The target is the protein with UniProt accession Q9C0Y8.

Target sequence: MSASHPGILHEYTERLVAFELVGKSNVTLTSNVTRSLLLFVGGLGDGLLTVPYVQELVNPLDEIGWSIVQVQTQSSYIGWGTGSLKRDDEDLHKAVDYFLHIGGADFSTRKIVLMGHSTGSQNVLYYLTQSILPNYLIAGIAQAPVSDREAAYQFNGKEKTKELVDWVKAEYLDKGLGNDVLPRSKVENFFGEVPTSANRCIDLTDVRGNDDFFSSDLSADDFAKTFGNLKEISGSTAHSQLILLMSERDEFVSPSTDKAQLLNRFRESIRPTTSNSSLSGIIPGATHNVGPKSSPEALKWLINQLITALRSFIDQ

Starting nanobody, numbered sequentially like the target: EVQLVESGGGLVQPGGSLRLSCAASGFTFSQYYMAWYRQAPGKGRELVARIMLSGFTRYADSVKGRFTISRDNAKNTLYLQMNSLRPEDTAVYYCARGVFSWLRASEYDYWGQGTLVTVSS

In silico complex, binder last:
């Protein structure tokens, strides 16, 4: 069943777009009024309109003067297999820069919140920890901050995943072939049909690979290098807030993982401590993407948390 | 050629038990996670149980505590032990081979022909 979604398609850099959904007010980021945005990044395989709760956020955010904007990166859809967090971060910085510079007069106080779903959560944490943050980037929200490595362990087995890593290192990385696409017949039970480079495989599946931020077997020292390293906002003495929202019934999280304990370990590692938001939590009854198999209250809970956070940022 | 062949269905009284089997061939069974689905007349297919290569299992709420999924990699066989059967468990039961990609957790690329389970007095 097809549908039309009113909005503005922004070309924020050559060949890359972000889709601003329009709410009942018909006010957009290009209108002559002050308006803030929630910039949304999906997970692996996601693109525009693929994460089901995004459409449900449009009108609640519109009522408080916020647009939701879905960003397409080079990694959207099947592009992630030959990408990296670094490449994604470069795309996201271009998107943020674009939105800081559009609109009518007096929009110099536009606030930006970067929100990520699934591996988009790695994008958020990476963004907040790599360099001094753009002015007005006041928060990051990570929904379903899930370990890709531990998901592979759950579905394909820990030993099989380690064998894959060892094989890729020996046959590709040690030979300087990190950018080569792996033969599909050798890796289809991990990557399906998605063309995947040796480097991307290692990023996702190796212990302390470049994407490996959320694994439960990481140490406090590992978390200190990421959660403990949030950067300053340019031109300010403040730091971005970090909100972590786990899904209670997340199918990518191992049954052996205590989500509340893991969330507490993430939160206790956040530095500066003033960035550790009290709005972090576990979405009751939620599946990974808070989709239709979630309990009825899951979406309402998520909306309430997001509105609470975004209202608080208006007063800053 | 990938083949999944279910067996063990039949007529059983409420409260009874059945054990379903799924014989797998044409692929390295031990490298794939597996599931049982069912489809009642006039309804869509629904997940019954899933077993991952880690050994962890997931069950539909309606069968949790009554059904047990297991596998024997040496025999290339998937099992479903069904206890305390109810009339609403009446369905065609399908064996499915799982495909993991970080795109979706519950993708299945090959399905068996199904085995009918009827629970009635």
């Amino acid at each position: 069943m097809s549908a039309s979604h009113p909005g503005i398609l922004h070309e924020y850099t050559e060949r890359l777009v972000a889709f601003e959904l329009v709410g009942k007010s018909n006010v957009t980021l290009t209108s002559n009024v002050t308006r803030s945005l929630l910039l949304f990044v999906g997970g692996l395989g996601d693109g525009l309109l693929t994460v089901p709760y995004v459409q449900e956020l449009v009108n609640p955010l519109d009522e408080i003067g916020w647009s939701i904007v879905q960003v397409q990166t080079q990694s959207s859809y099947i592009g992630w297999g030959t990408g990296s967090l670094k490449r994604d971060d470069e795309d996201l910085h271009k998107a943020v820069d674009y939105f800081l510079h559009i609109g009518g007069a007096d929009f110099s106080t536009r606030k930006i919140v970067l929100m990520g779903h699934s591996t988009g959560s790695q994008n958020v944490l990476y963004y907040l920890t790599q360099s001094i943050l753009p002015n007005y980037l006041i928060a990051g929200i990570a929904q379903a901050p899930v370990s890709d490595r531990e998901a592979a362990y759950q579905f394909n087995g820990k030993e099989k995943t380690k064998e894959l890593v060892d094989w890729v290192k020996a046959e590709y990385l040690d030979k300087g072939l990190g950018n080569d696409v792996l033969p599909r017949s050798k890796v289809e039970n991990f990557f399906g049909e998605v063309p995947t480079s040796a480097n991307r495989c290692i990023d996702l599946t190796d212990v302390r690979g470049n994407d490996d931020f959320f694994s439960s077997d990481l140490s406090a020292d590992d978390f200190a290098k990421t959660f403990g390293n949030l950067k300053e906002i340019s031109g300010s003495t403040a730091h971005s807030q970090l909100i972590l929202l786990m899904s209670e019934r997340d199918e990518f999280v191992s049954p052996s993982t205590d989500k509340a304990q893991l969330l507490n370990r993430f939160r206790e590692s956040i530095r500066p401590t003033t960035s550790n938001s009290s709005l972090s939590g576990i979405i009751p009854g939620a599946t990974h993407n808070v989709g239709p198999k979630s309990s009825p209250e899951a979406l309402k809970w998520l909306i309430n948390q997001l509105i609470t956070a975004l209202r608080s940022f208006i007063d800053q | 050629e990938v083949q999944l062949v279910e067996s063990g269905g039949g007529l059983v009284q409420p409260g009874g038990s059945l054990r379903l089997s799924c014989a797998a061939s044409g692929f390295t069974f031990s490298q794939y996670y597996m599931a049982w689905y069912r489809q009642a007349p006039g309804k869509g297919r629904e997940l019954v149980a899933r077993i991952m290569l880690s050994g962890f299992t997931r069950y539909a709420d309606s069968v949790k505590g009554r059904f047990t999924i297991s596998r024997d990699n040496a025999k290339n066989t998937l099992y479903l032990q069904m206890n305390s059967l109810r009339p609403e468990d009446t369905a065609v039961y399908y064996c499915a081979r799982g495909v993991f990609s970080w795109l979706r957790a519950s993708e299945y690329d090959y399905w068996g022909q199904g085995t009918l389970v009827t629970v009635s007095s």

All structures and outcomes below are predictions from a model, and none has been checked by experiment.

## Design 1: F56Y, R58H, S101N

What happens when the starting nanobody takes F56Y and R58H in CDR2, along with S101N in CDR3?

It is predicted to bind worse. The mutations add a hydroxyl to an aromatic ring, replace a positive side chain with a mostly neutral one, and swap a small alcohol for an amide. Neither sequence can be placed reliably on the target, so contacts cannot explain the difference. The start remains the parent sequence, on which the next design is built.

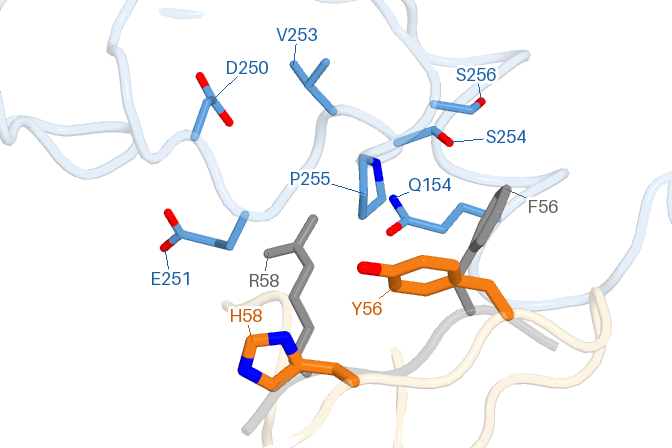
R58H and F56Y near target Gln154, Val253, Ser254 and Pro255, with old side chains in gray, new ones in orange and target residues in blue. These views use one predicted model apiece and draw its polar contacts as dashes; a bond that most other predictions lack is treated as absent in the text.

## Design 2: F100W, S101V, A105W

How does the nanobody fare with F100W, S101V and A105W, all in CDR3?

Predicted binding is about the same. The loop becomes bulkier, with more nonpolar surface, yet the model still finds no convincing way to dock it. The parent sequence is unchanged.

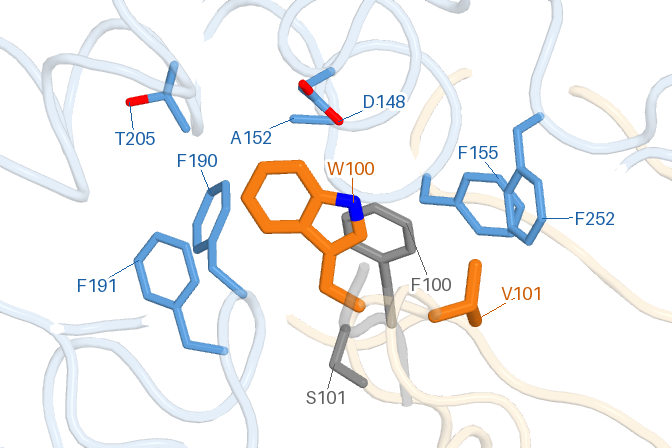
F100W and S101V with target residues including Phe155, Phe190, Phe191 and Phe252.

## Design 3: Q31D, F56E, S101T

What is the effect of combining Q31D in CDR1, F56E in CDR2 and S101T in CDR3?

The design is predicted to bind far more tightly. Unlike the parent sequence, it has a credible position on the target. Binder Asp31 forms a salt bridge with target Lys160, binder Glu56 hydrogen-bonds to target Ser254, and binder Thr101 rests against target Phe191.

Each pairing makes chemical sense: the carboxylates find a positive charge and a hydroxyl donor, while threonine offers a methyl group to an aromatic neighbor. Because the mutations arrive together, none can take the credit alone. All three are carried forward.

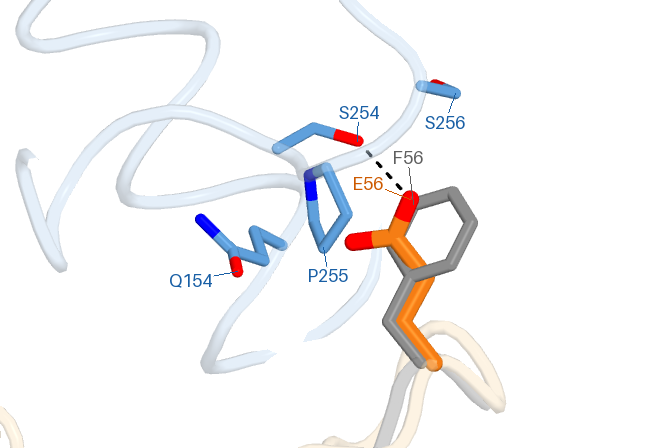
F56E beside target Gln154, Ser254, Pro255 and Ser256.

## Design 4: L53R

L53R puts a positive charge in place of a hydrophobic CDR2 side chain. What follows?

The modelled interaction gets much weaker. In the parent sequence, Leu53 lies against target Phe155 and Asn156, and its backbone hydrogen-bonds to that of Phe155. With arginine, the binder's placement becomes uncertain. A long, charged side chain probably fits poorly where the two backbones come so close. Leu53 stays.

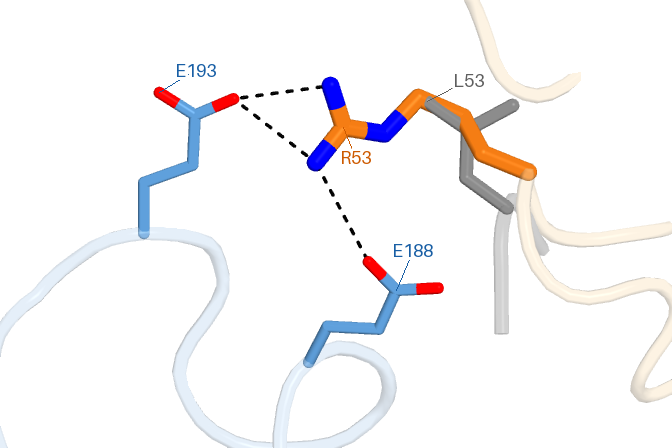
L53R with target Glu188 and Glu193, the parent binder superimposed on the mutant's pose.

## Design 5: D31Q, S54I, T101S

What if S54I in CDR2 is paired with D31Q and T101S, which restore two starting residues?

By the model, this design is far less likely to bind. In the parent sequence, Ser54 sits against target Gln154 and hydrogen-bonds to its backbone through both main chain and hydroxyl. Isoleucine lacks that hydroxyl, while the other mutations remove the charge facing target Lys160 and trim the side chain touching target Phe191. No dependable pose remains, and any of these changes could be responsible. None is kept.

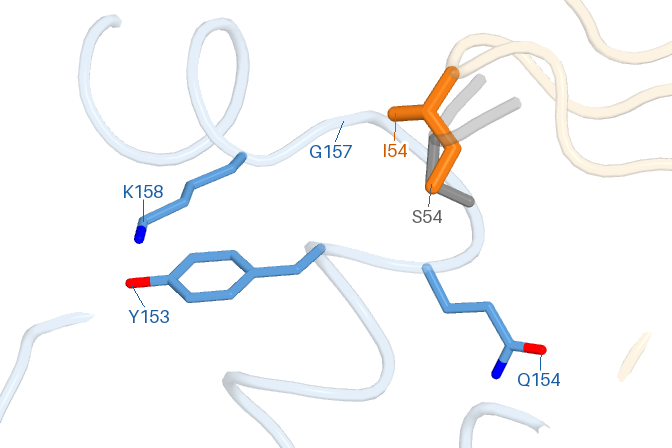
S54I among target Tyr153, Gln154, Gly157 and Lys158.

## Design 6: D31Q, Y32H, T101S

How do D31Q and T101S behave alongside Y32H in CDR1?

The predicted effect is strongly negative. Binder Tyr32 leans on target Asn189 in the parent sequence, and histidine offers a smaller, more polar ring, but the new pose is too uncertain to read contacts from. Designs 5 and 6 share both reversions, which suggests that binder Asp31, Thr101 or both matter, although each design has a third mutation that clouds the comparison. The parent sequence stands.

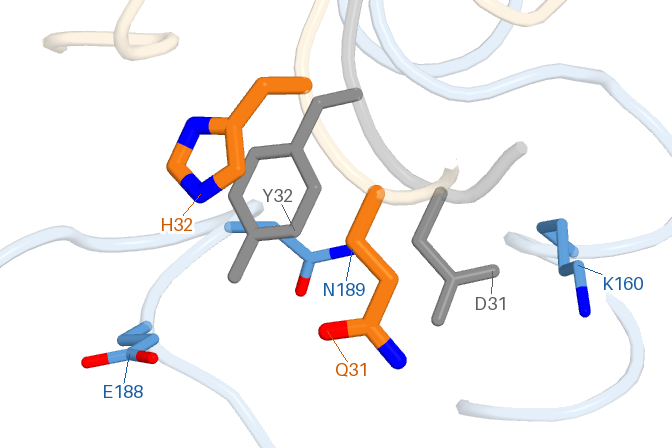
D31Q and Y32H near target Lys160, Glu188 and Asn189.

## Design 7: L103T

What does L103T, a change to a smaller and more polar CDR3 residue, do?

The nanobody is predicted to bind better. Threonine touches the same target residues as leucine: Leu44, Gly45 and Trp80. Elsewhere, binder Leu53 gains a main-chain hydrogen bond with target Gln154 and binder Arg58 meets target Glu251, while the binder's Ser54 side chain loses its bond to the Gln154 backbone.

The local contacts do not explain the gain, though a shorter side chain may let the loops settle differently. L103T joins the parent sequence.

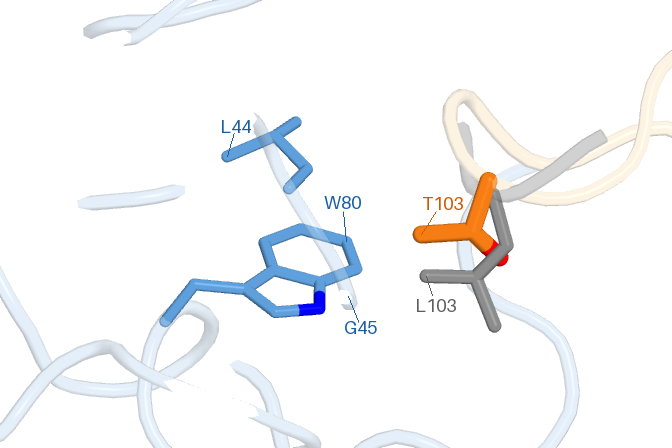
L103T next to target Leu44, Gly45 and Trp80.

## Design 8: M52I

Does M52I, which branches a flexible CDR2 side chain, change predicted binding?

The modelled interaction is essentially unchanged. Isoleucine covers target Gln154 and Phe155, as methionine does. Binder Tyr32 picks up a hydrogen bond to target Glu188 and contact with Asn189, and the main-chain bond of binder Leu53 moves from target Gln154 to Phe155. Meanwhile, binder Glu56 loses a hydrogen bond to target Ser256, and binder Arg58 leaves target Glu251. These shifts may cancel out, and Met52 is retained.

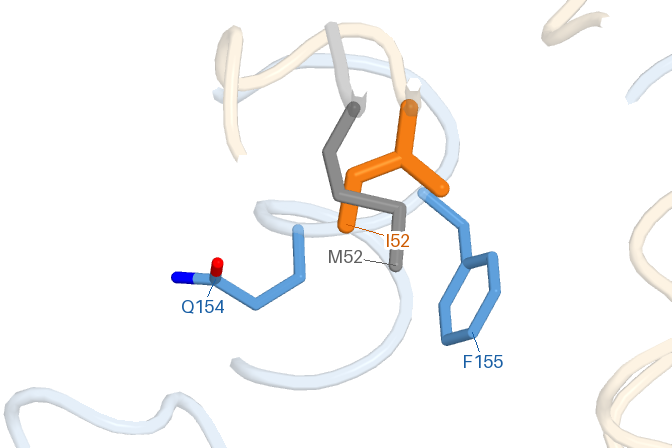
M52I beside target Gln154 and Phe155.

## Design 9: T101F

What comes of placing an aromatic ring in CDR3 with T101F?

The design is predicted to bind far more weakly. In the current parent sequence, Thr101 only grazes target Phe190, Phe191, Gly192 and Phe252. Such an aromatic neighborhood might seem to invite another ring, but with phenylalanine the model cannot settle on a pose. The likely reason is a lack of room, since light contact need not mean an empty pocket. Thr101 stays.

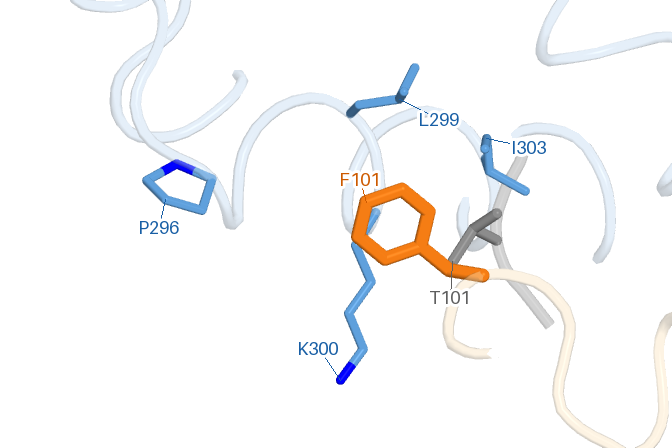
T101F with target Pro296, Leu299, Lys300 and Ile303, the parent binder overlaid on the mutant's pose.

## Design 10: M52V

How does shortening the side chain at binder position 52 with M52V turn out?

The predicted effect is neutral. Valine still reaches target Gln154 and Phe155. Binder Arg50 gains a hydrogen bond to target Gln154, and binder Leu53 shifts its main-chain bond to target Phe155 and touches Lys160. In exchange, binder Arg58 loses its packing against target Glu251 and Pro255. The site seems to tolerate a smaller hydrophobic residue without benefiting from it, and the mutation is not adopted.

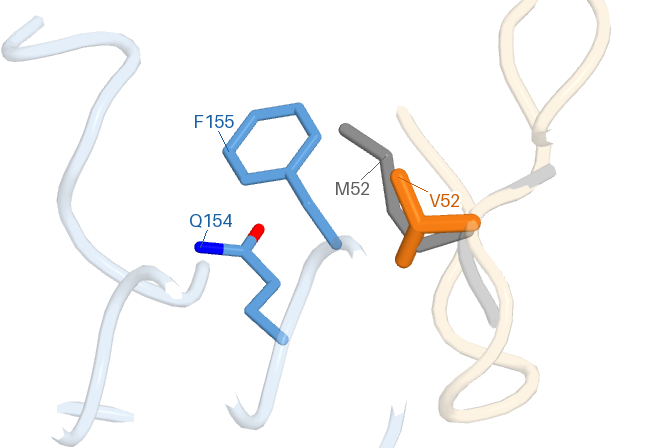
M52V beside target Gln154 and Phe155.

## Design 11: M52L

And what does M52L do at the same position?

The modelled interaction gets stronger. Leucine keeps methionine's target partners, Gln154 and Phe155. Binder Tyr32 comes against target Asn189, binder Leu53 moves its main-chain bond from target Gln154 to Phe155, and binder Ser54 regains its side-chain bond to the Gln154 backbone.

The Leu53 shift also occurs with isoleucine and valine, and the Tyr32 contact with isoleucine, so neither alone explains the gain. Leucine branches one carbon farther from the backbone than those two residues and is less flexible than methionine, so its shape may suit this surface better. M52L is carried forward.

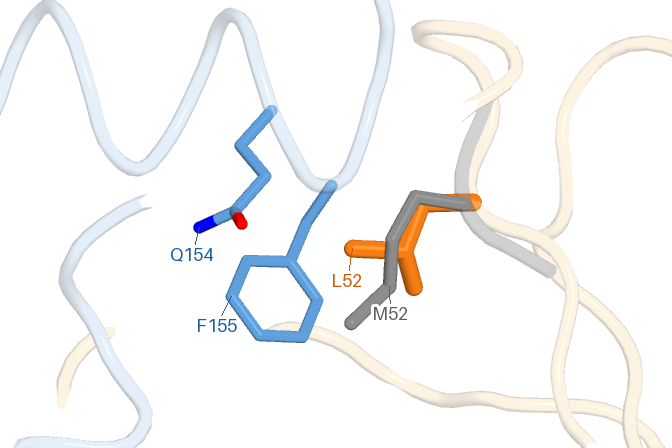
M52L beside target Gln154 and Phe155.

## Design 12: S30W

What happens when S30W brings a large ring into CDR1?

The design is predicted to bind worse. Like serine, tryptophan merely brushes target Lys160, so its bulk adds no real packing. Farther away, binder Arg58 loses its hydrogen bond to the backbone of target Val253, and binder Phe100 and Ala105 lose touch with target Asn156 and Glu251, respectively. A large residue at the rim may nudge the whole nanobody out of position. Ser30 is kept.

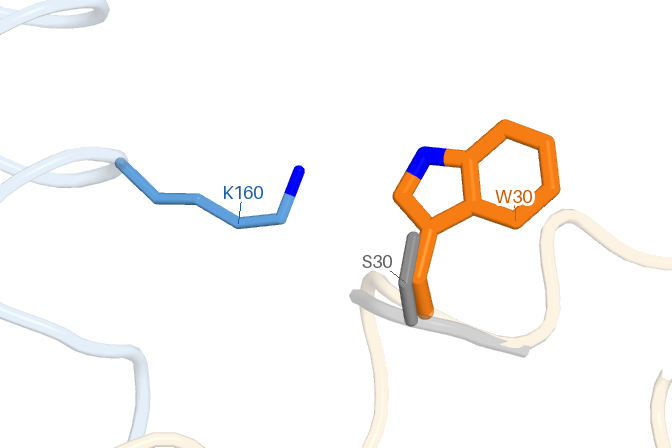
S30W near target Lys160.

## Design 13: L53N

L53N swaps a CDR2 leucine for an amide of similar size. How does the model respond?

By the model, the nanobody is less likely to bind. Asparagine preserves leucine's main-chain bond and its contact with target Phe155 and Asn156, and even adds hydrogen bonds to their backbones. However, binder Arg58 loses its bond to target Val253, and binder Thr103 parts from target Gly45.

The new bonds may not repay the cost of stripping water from an amide. Together with L53R, this points to a preference for a nonpolar side chain, and Leu53 remains.

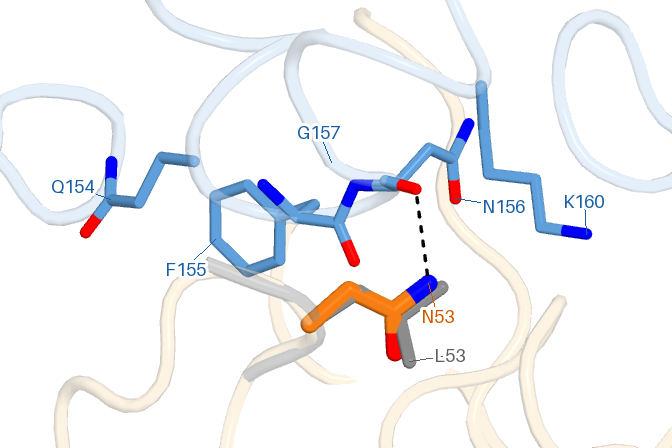
L53N with target Gln154, Phe155, Asn156, Gly157 and Lys160.

## Design 14: F100N

What is the result of F100N, which trades a CDR3 ring for a small amide?

The design is predicted to bind about as well as the parent sequence. Binder Phe100 nestles among target Ala151, Ala152, Phe155, Asn156 and Phe252. Asparagine instead hydrogen-bonds to target Asn156, pairs its backbone with that of Asn189 and touches Phe190.

Elsewhere, binder Arg97 forms a salt bridge with target Glu188, binder Ser54 adds a hydrogen bond to target Gln154, and binder Thr101 meets target Phe252, while binder Trp102, Thr103 and Ala105 each give up some packing. Polar contacts appear to compensate for lost hydrophobic ones. The mutation is not kept.

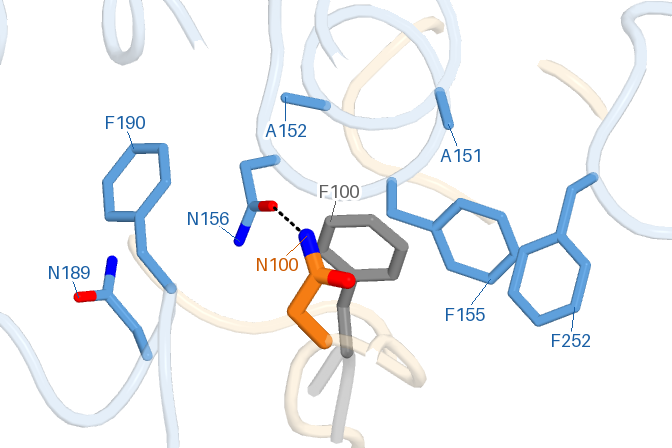
F100N with target residues including Phe155, Asn156, Asn189, Phe190 and Phe252.

## What the predictions favor

Design 11 is the best overall, carrying Q31D, M52L, F56E, S101T and L103T. It is predicted to bind far better than the start, although the model has only moderate confidence in its interface.

Its sequence: EVQLVESGGGLVQPGGSLRLSCAASGFTFSDYYMAWYRQAPGKGRELVARILLSGETRYADSVKGRFTISRDNAKNTLYLQMNSLRPEDTAVYYCARGVFTWTRASEYDYWGQGTLVTVSS

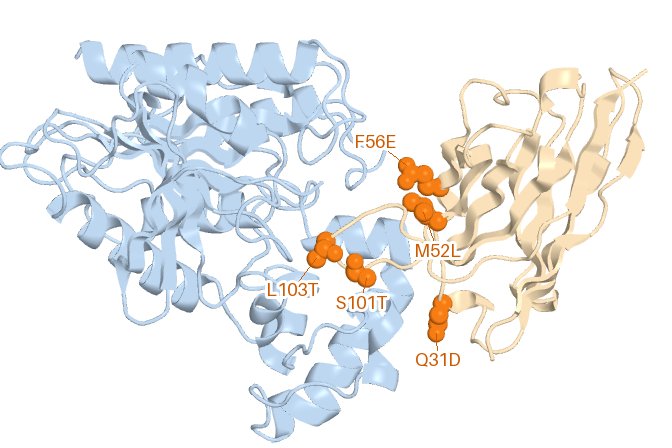
The whole final complex, with the target in pale blue, the binder in pale orange and side chains that differ from the start as orange spheres.

The predictions favor a binder that surrounds target Phe155, here with Tyr33, Arg50, Leu52, Leu53, Phe100 and Ala105. Leucine is the preferred residue among those tried at binder positions 52 and 53, while position 100 accepts phenylalanine or asparagine. Binder Trp102, never varied, lies in a largely hydrophobic patch that includes target Leu44, Trp80, Phe191 and Leu204, and the favored designs flank it with compact threonines.

Polar contacts complete the modelled interface. Binder Asp31 pairs with target Lys160, binder Ser54 bonds to the backbone of target Gln154, and binder Glu56 and Arg58 hold the target loop from Val253 to Pro255, though no design isolates their separate contributions. The predictions argue against a charged or polar side chain at binder position 53, a large aromatic ring at 30 or 101, and, less certainly, giving up Asp31 and Thr101 together.